Client: My target is a DUF1579 domain-containing protein from a Saprospiraceae bacterium, possibly just one domain of it: MKKINGLVLVVCLSLGFNQLAAQENVKSQFDFWIGEWDVYKYGTDTLVGKSKISSILDGHGILEEYEAIGSKYRGTSLNKYNQLSGQWEQYYIDNSGLTLHLKGQLKEDKMILGNSVQRGEKTIQNRITWQAEPGKSSVRQTWTQLQEDTGNDKNKDSTDWALLFDGEYKPRSK

The starting design is a 65-residue minibinder: MDDNDKLTLAYFQAQFATLEVFHDLIEEVREELGDDEEAIEALEKERDAVLDALYDAYLKLRQQQ

In silico complex, binder last:
Amino acid sequence: MKKINGLVLVVCLSLGFNQLAAQENVKSQFDFWIGEWDVYKYGTDTLVGKSKISSILDGHGILEEYEAIGSKYRGTSLNKYNQLSGQWEQYYIDNSGLTLHLKGQLKEDKMILGNSVQRGEKTIQNRITWQAEPGKSSVRQTWTQLQEDTGNDKNKDSTDWALLFDGEYKPRSK
Amino acid sequence: MDDNDKLTLAYFQAQFATLEVFHDLIEEVREELGDDEEAIEALEKERDAVLDALYDAYLKLRQQQ
Repeated sequence: MKKINGLVLVVCLSLGFNQLAAQENVKSQFDFWIGEWDVYKYGTDTLVGKSKISSILDGHGILEEYEAIGSKYRGTSLNKYNQLSGQWEQYYIDNSGLTLHLKGQLKEDKMILGNSVQRGEKTIQNRITWQAEPGKSSVRQTWTQLQEDTGNDKNKDSTDWALLFDGEYKPRSK
Repeated sequence: MDDNDKLTLAYFQAQFATLEVFHDLIEEVREELGDDEEAIEALEKERDAVLDALYDAYLKLRQQQ
């Protein structure tokens, strides 16, 4: 008679609890972005926007509501961890008709989301990163874009990332 | 580069540059004129007018694509 010993059962139950704890920790990975923020151009005192980042749907989603200073520009995104793919996803839309669908994960204390889109003979890559700044209550967000022409010579010029946004989210004082 | 991708890049860069120029002007007024609220409000109105025109031009160009 073969016995499945109690050690195997205990290990299986422990692995199940660890998977549940890891699953809960993953869902909180972007929580550092939740808040009401005044957004400055990074490294300056120039206010560029205001943002409200909310937990929604009982913690299953994060909603971004962004407004530029002195402008009609507004953007909104929905953010969630996709358990099937093991990735975070963001769907961003704005009132100019821009749409971004981004995927990625937390890596070395940065949330890194991106995409790669083929537009004719060009490849457009977006990369957005968020980092809770060490020792501060602020969050840095950067958005860079790489545009590669398939008709280019295979030169380094097509690898230059352009900076579209570099902001520092500081808590809005009450 | 897709024309809309180029327009998006140019819009964000111009928006930030405009905000920086007016931020510097407002801070100069605070330093030289002691928080003259009428002057600061006038600069903020001009800033907002420039940003509105910039956004409206950006929208028109995107719609032509």

Where does it sit?

Consultant: Two binder helices lie across the target's strands and adjoining loops. The first meets target strand residues including Val48, Trp143, Leu164 and Phe165, along with the charged Lys41 and Arg119. The second follows the target loops carrying Gly70 to Tyr73, Asn95 and Ser96. All structures here are modeled, so every effect on binding is a prediction, not a measurement. Each step is compared with the reference, meaning the best design so far.

Client: What happens if the binder's Phe16 goes to Gln and Glu20 to Met?

Consultant: Predicted affinity is lower. Phe16 rests against the target's Lys41, Val48 and Phe165, whereas Gln only hydrogen-bonds to the target's Leu164 backbone. Met20 stays beside Lys41 but cannot form Glu's salt bridge. Either loss could be responsible.

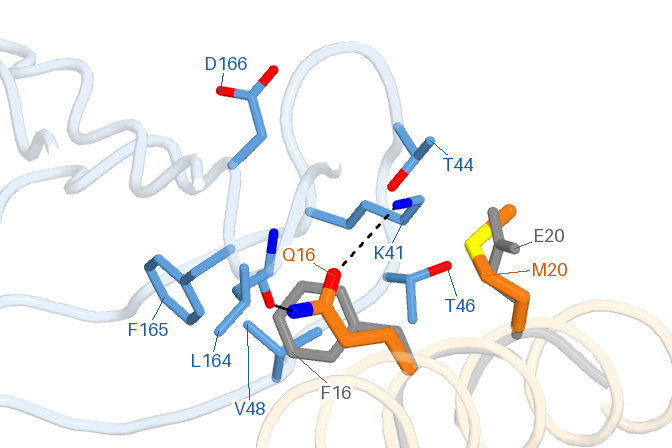
Phe16 to Gln and Glu20 to Met near target Lys41, Val48, Leu164 and Phe165, with old side chains gray, new ones orange and target residues blue. These views use one predicted model apiece and draw its polar contacts as dashes; a bond that most other predictions lack is treated as absent in the text.

Client: And Glu20 to Lys with Tyr55 to Phe?

Consultant: The pair is strongly disfavored by the calculation, and no reliable pose emerges. Lys would face a like charge in target Lys41, while Phe lacks the hydroxyl that Tyr55 can offer target Asn95. Without a pose, these remain possibilities.

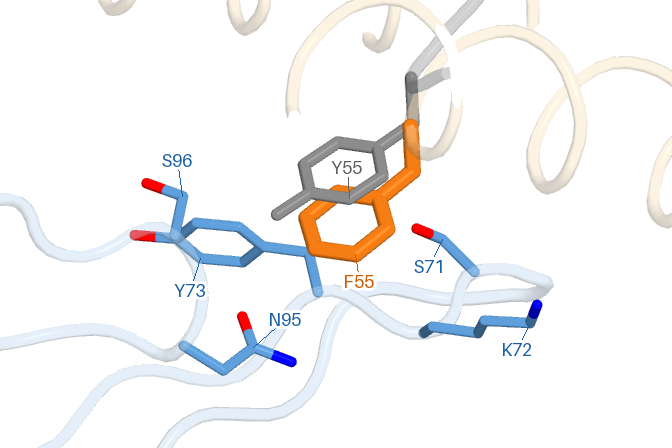
Tyr55 to Phe beside target Lys72, Tyr73, Asn95 and Ser96.

Client: How about Asp2 to Val and Tyr55 to Trp?

Consultant: This design outperforms in silico and becomes the reference. Trp55 gives up Tyr's hydrogen bonds to target Asn95 but spreads across Lys72, Tyr73, Asn95 and Ser96. Asp2 only grazes target Lys122, and Val2 has no lasting contact. Binder Asp3 gains a salt bridge to Lys122, while binder Asp56 loses one to Lys72. The broader ring may help, though the edits are not separated.

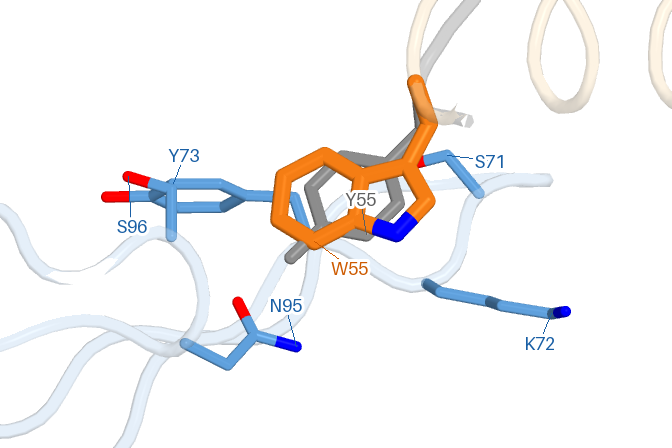
Tyr55 to Trp beside target Lys72, Tyr73, Asn95 and Ser96.

Client: What does Phe12 to Arg do?

Consultant: It is predicted to impair binding severely. Phe12 nestles among the target's Tyr73, Trp143 and Leu164, while Arg makes only glancing contacts. Binder Phe16 also loses target Lys41. A flexible, charged side chain seems a poor substitute for a ring in this hydrophobic patch.

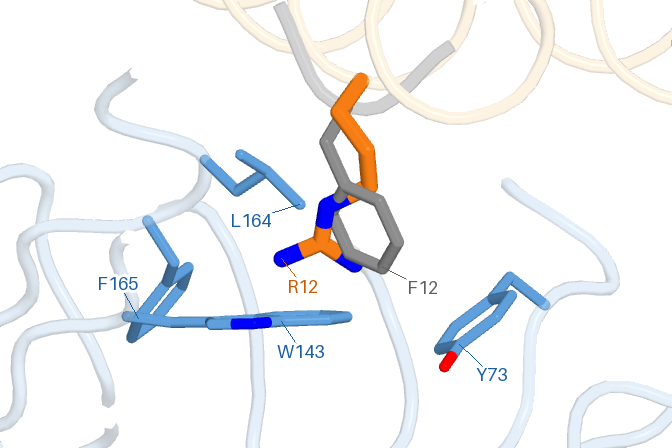
Phe12 to Arg among target Tyr73, Trp143, Leu164 and Phe165.

Client: Suppose Lys6 goes to Leu and Tyr58 to Gln.

Consultant: That underperforms in silico by a wide margin. Position 6 only brushes the target either way. Tyr58 both leans on and hydrogen-bonds to target Ser96, which Gln hardly reaches. Losing that ring is the more visible change, but Leu6 may contribute.

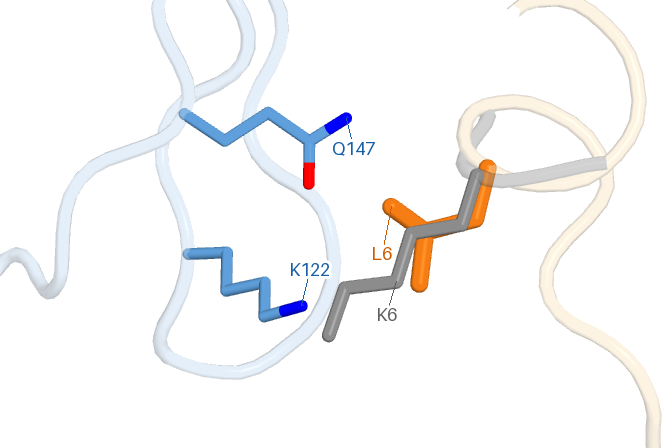
Lys6 to Leu near target Lys122 and Gln147.

Client: What about Arg62 to His?

Consultant: Predicted affinity is much lower. Both residues hydrogen-bond to the backbone of target Ser96, so the contacts do not explain the drop. His is shorter and usually neutral, which might matter.

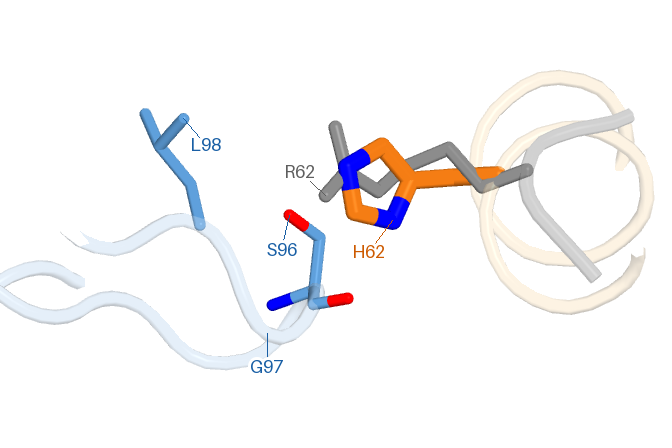
Arg62 to His near target Ser96, Gly97 and Leu98.

Client: How does Asp5 to Gln fare?

Consultant: It is inferior by the score. Gln keeps the contact with target Ile124 and adds a hydrogen bond to Gln145, but loses the salt bridge to Arg119. Binder Asp3's bridge to target Lys122 also goes. Negative charge appears useful at this basic edge.

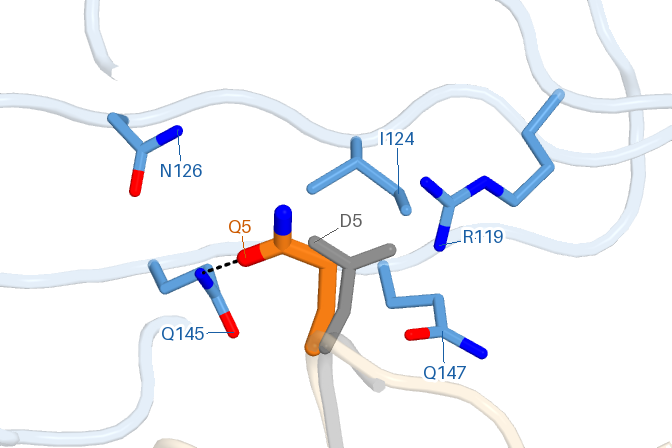
Asp5 to Gln near target Arg119, Ile124 and Gln145.

Client: And Thr8 to Lys together with Leu9 to Met?

Consultant: The calculation strongly disfavors them. Thr8 has only faint contacts, whereas Lys forms a salt bridge with target Asp94 and lies against Leu98. However, Met9 retains only target Leu164 where Leu also reaches Ala162, and binder Phe12 loses Leu164. The new bridge may come at the expense of hydrophobic fit.

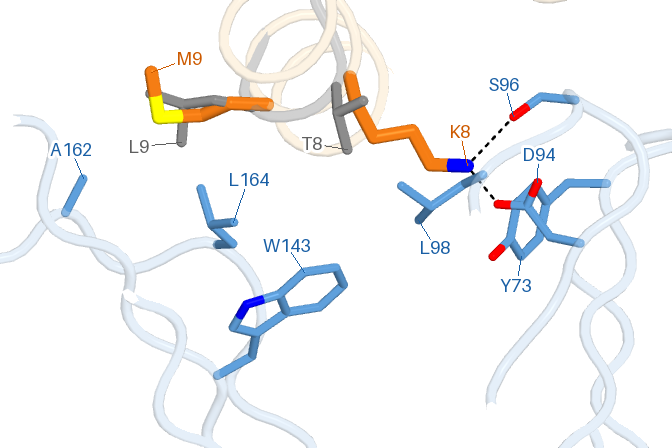
Thr8 to Lys and Leu9 to Met near target Asp94, Leu98, Ala162 and Leu164.

Client: What comes of Asp3 to Ile?

Consultant: It underperforms in silico. Asp3's salt bridge to target Lys122 gives way to Ile contacts with the target's Leu100 and Trp143, plus a backbone hydrogen bond to Gln145. The binder shifts, separating its Asp5 from target Arg119 and Ile124, and its Leu9 from Ala162. The new contacts seem not to repay those losses.

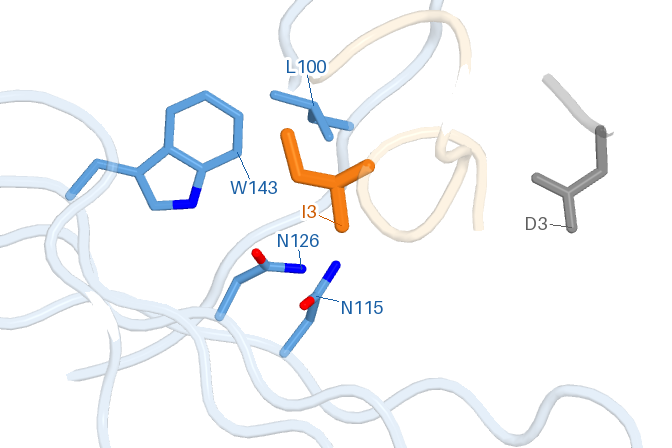
Asp3 to Ile near target Leu100 and Trp143, with the old binder overlaid on the new pose.

Client: Take Phe16 to Val and Trp55 to Asn.

Consultant: They are predicted to impair binding greatly, and the model cannot place the binder with confidence. Each helix loses a large ring: Phe16 from the target's Val48 and Phe165, and Trp55 from its Lys72 and Tyr73. Smaller residues probably cover too little surface, though I cannot divide the blame.

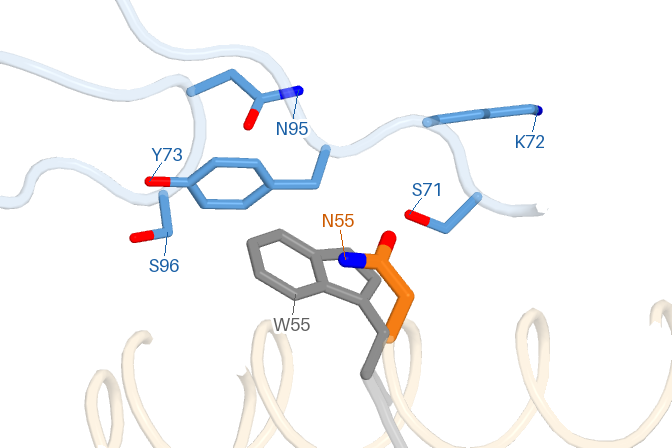
Trp55 to Asn beside target Lys72, Tyr73, Asn95 and Ser96.

Client: What if Phe16 goes to Tyr and Glu20 to Ser?

Consultant: Predicted affinity falls. Tyr preserves Phe's contacts and adds a hydrogen bond to the backbone of target Asp166. Ser20 trades the salt bridge to target Lys41 for a hydrogen bond and no longer touches Thr46. That points toward losing Glu, without clearing Tyr.

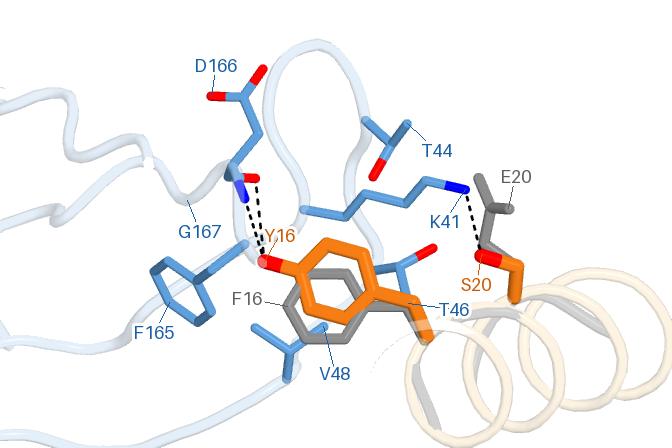
Phe16 to Tyr and Glu20 to Ser near target Lys41, Thr46, Phe165 and Asp166.

Client: How about the binder's Asp48 to Leu?

Consultant: This edit is disfavored by the calculation. Both side chains sit against target Gly70, so the contacts give no clear reason. Leu finds no additional hydrophobic partner on this loop.

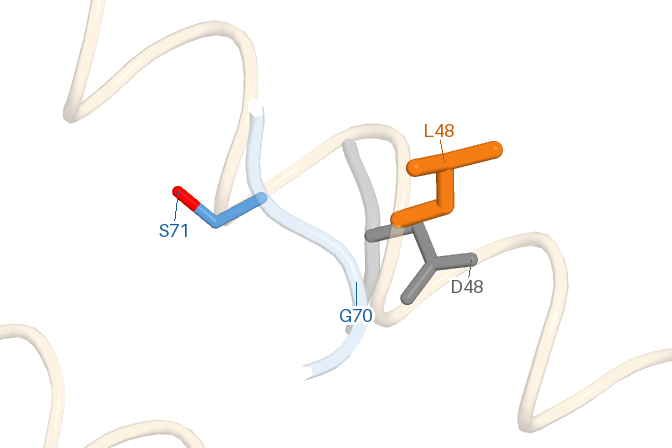
Asp48 to Leu beside target Gly70 and Ser71.

Client: And His23 to Val with Asp52 to Ser?

Consultant: The result is inferior by the score. His23 spans the target's Asp45 and Thr46, while Val reaches only Thr46. Asp52 skims target Gly70 to Lys72, and Ser skims Gly70 alone. Both are shorter residues, so reduced coverage of the loops is a plausible cause.

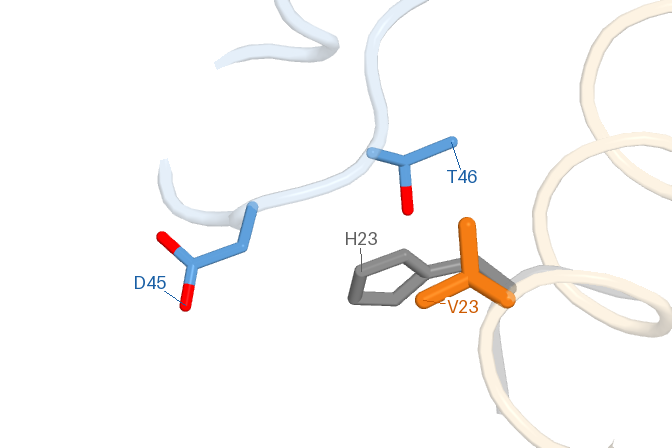
His23 to Val beside target Asp45 and Thr46.

Client: What do Leu19 to Phe and Leu51 to Val do?

Consultant: Together they are predicted to impair binding. Phe19 meets the same target residues as Leu, Val48 and Ile69, so its bulk brings no new partner. Val51 keeps target Ser71 but loses Gly70. Either could fit less well than leucine.

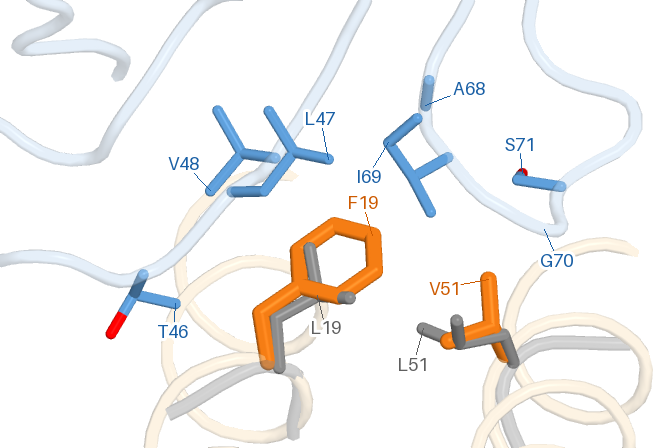
Leu19 to Phe and Leu51 to Val near target Val48, Ile69, Gly70 and Ser71.

Client: At the same positions, what about Leu19 to Gln and Leu51 to Ile?

Consultant: This version underperforms in silico too. Gln19 stays on target Val48 but exchanges packing against Ile69 for a hydrogen bond to its backbone. Ile51, like Val, misses target Gly70, hinting that branching close to the backbone suits this spot poorly. Neither edit is isolated.

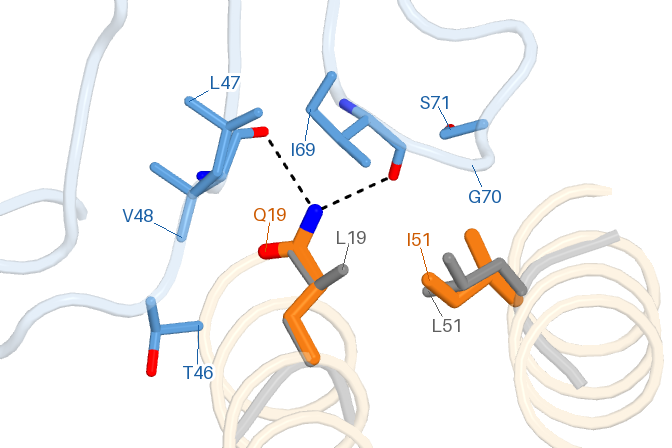
Leu19 to Gln and Leu51 to Ile near target Val48, Ile69, Gly70 and Ser71.

Client: Suppose Asp3 goes to Lys and Leu9 to Phe.

Consultant: Predicted affinity is lower. Lys3 cannot pair with target Lys122 and finds no stable partner. Phe9 keeps target Leu164 and trades Ala162 for Trp143 and Gln145, while binder Asp5, Phe12 and Phe16 each lose some packing. Charge reversal, crowding or both could explain it.

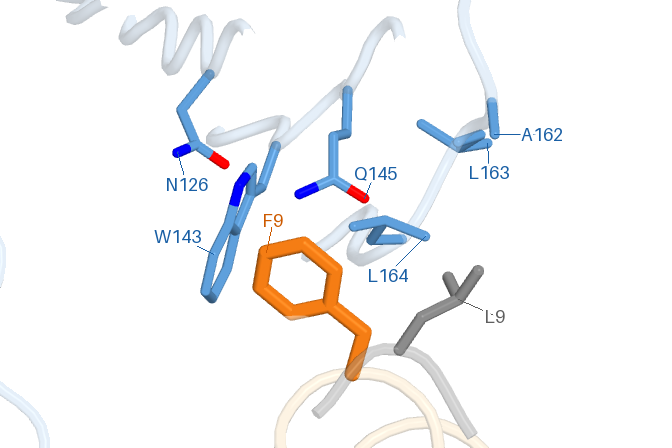
Leu9 to Phe among target Trp143, Gln145, Ala162 and Leu164.

Client: And Gln15 to Trp with Trp55 to Ser?

Consultant: That design is far inferior by the score. Trp15 settles against the target's Val48 and Phe165, where Gln has little contact, but binder Phe16 loses Val48 and Leu19 loses Ile69. Ser55 only grazes the target loop that Trp covers. The new ring may displace its neighbors while the old one leaves a gap.

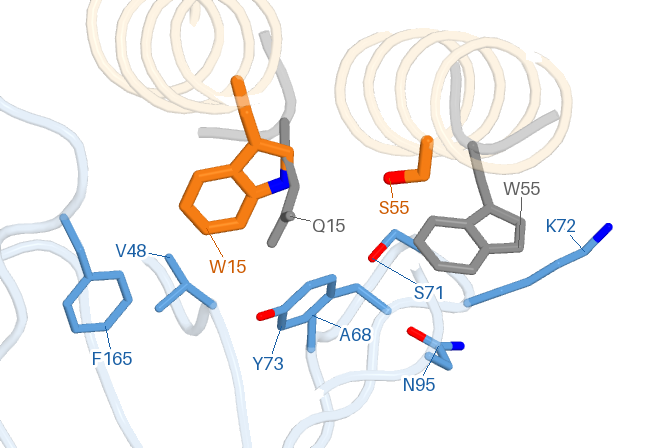
Trp55 to Ser and Gln15 to Trp near target Val48, Lys72, Tyr73 and Phe165.

Client: What happens with Leu9 to Val?

Consultant: It is favored by the calculation and becomes the reference. Val keeps the target's Ala162 and Leu164 and adds Gln145. Binder Lys6 now rests on target Gln147, although Tyr58 loses its hydrogen bond to target Ser96. A compact side chain may let the helix seat better against the strands.

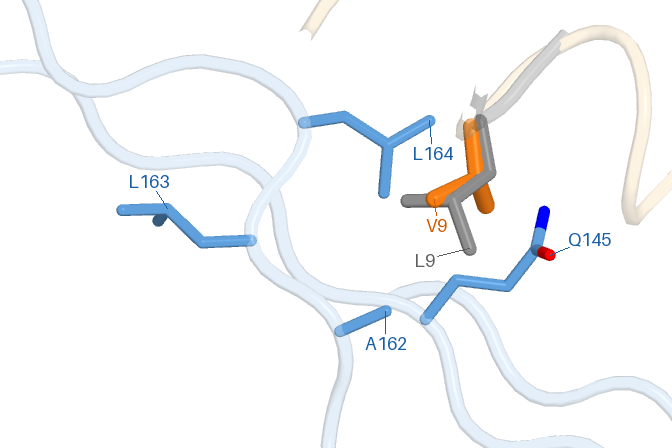
Leu9 to Val beside target Gln145, Ala162 and Leu164.

Client: Which design comes out best overall?

Consultant: The one carrying Asp2 to Val, Tyr55 to Trp and Leu9 to Val. Its modeled interface is confident, and its predicted affinity is much higher than the starting design's.

Its sequence is: MVDNDKLTVAYFQAQFATLEVFHDLIEEVREELGDDEEAIEALEKERDAVLDALWDAYLKLRQQQ

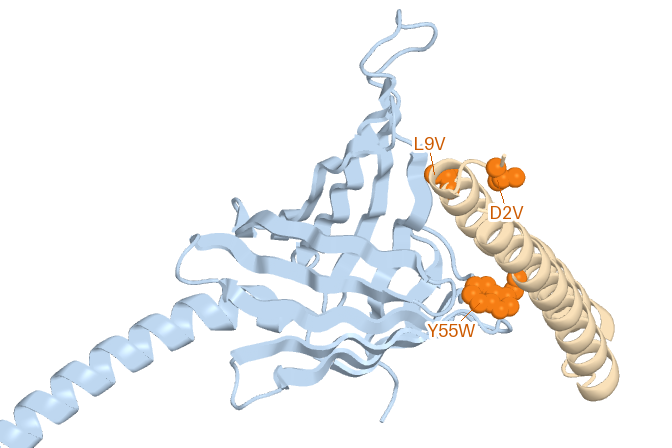
The final complex, with the target pale blue, the binder pale orange and side chains that differ from the start as orange spheres.

Client: So what does this target want from a binder?

Consultant: The predictions favor a hydrophobic face on the first helix: compact Val9 on target Ala162 and Leu164, Phe12 among target Tyr73, Trp143 and Leu164, Phe16 on target Val48 and Phe165, and Leu19 on target Val48 and Ile69. Around it they favor acidic residues, with binder Asp3, Asp5 and Glu20 facing target Lys122, Arg119 and Lys41, and they retain His23 by target Asp45 and Thr46.

On the second helix, they favor a broad ring, Trp55, across target Lys72, Tyr73, Asn95 and Ser96. The binder's Asp48 and Leu51 stay by target Gly70, and its Tyr58 and Arg62 by target Ser96. The evidence is cleanest at binder positions 3, 5, 9, 12, 48 and 62, where edits stand alone.

The calculations argue against putting a charge at position 12, replacing the interface rings with small residues, neutralizing or reversing the acids that face basic target residues, and accepting a new contact that disturbs the packing around it.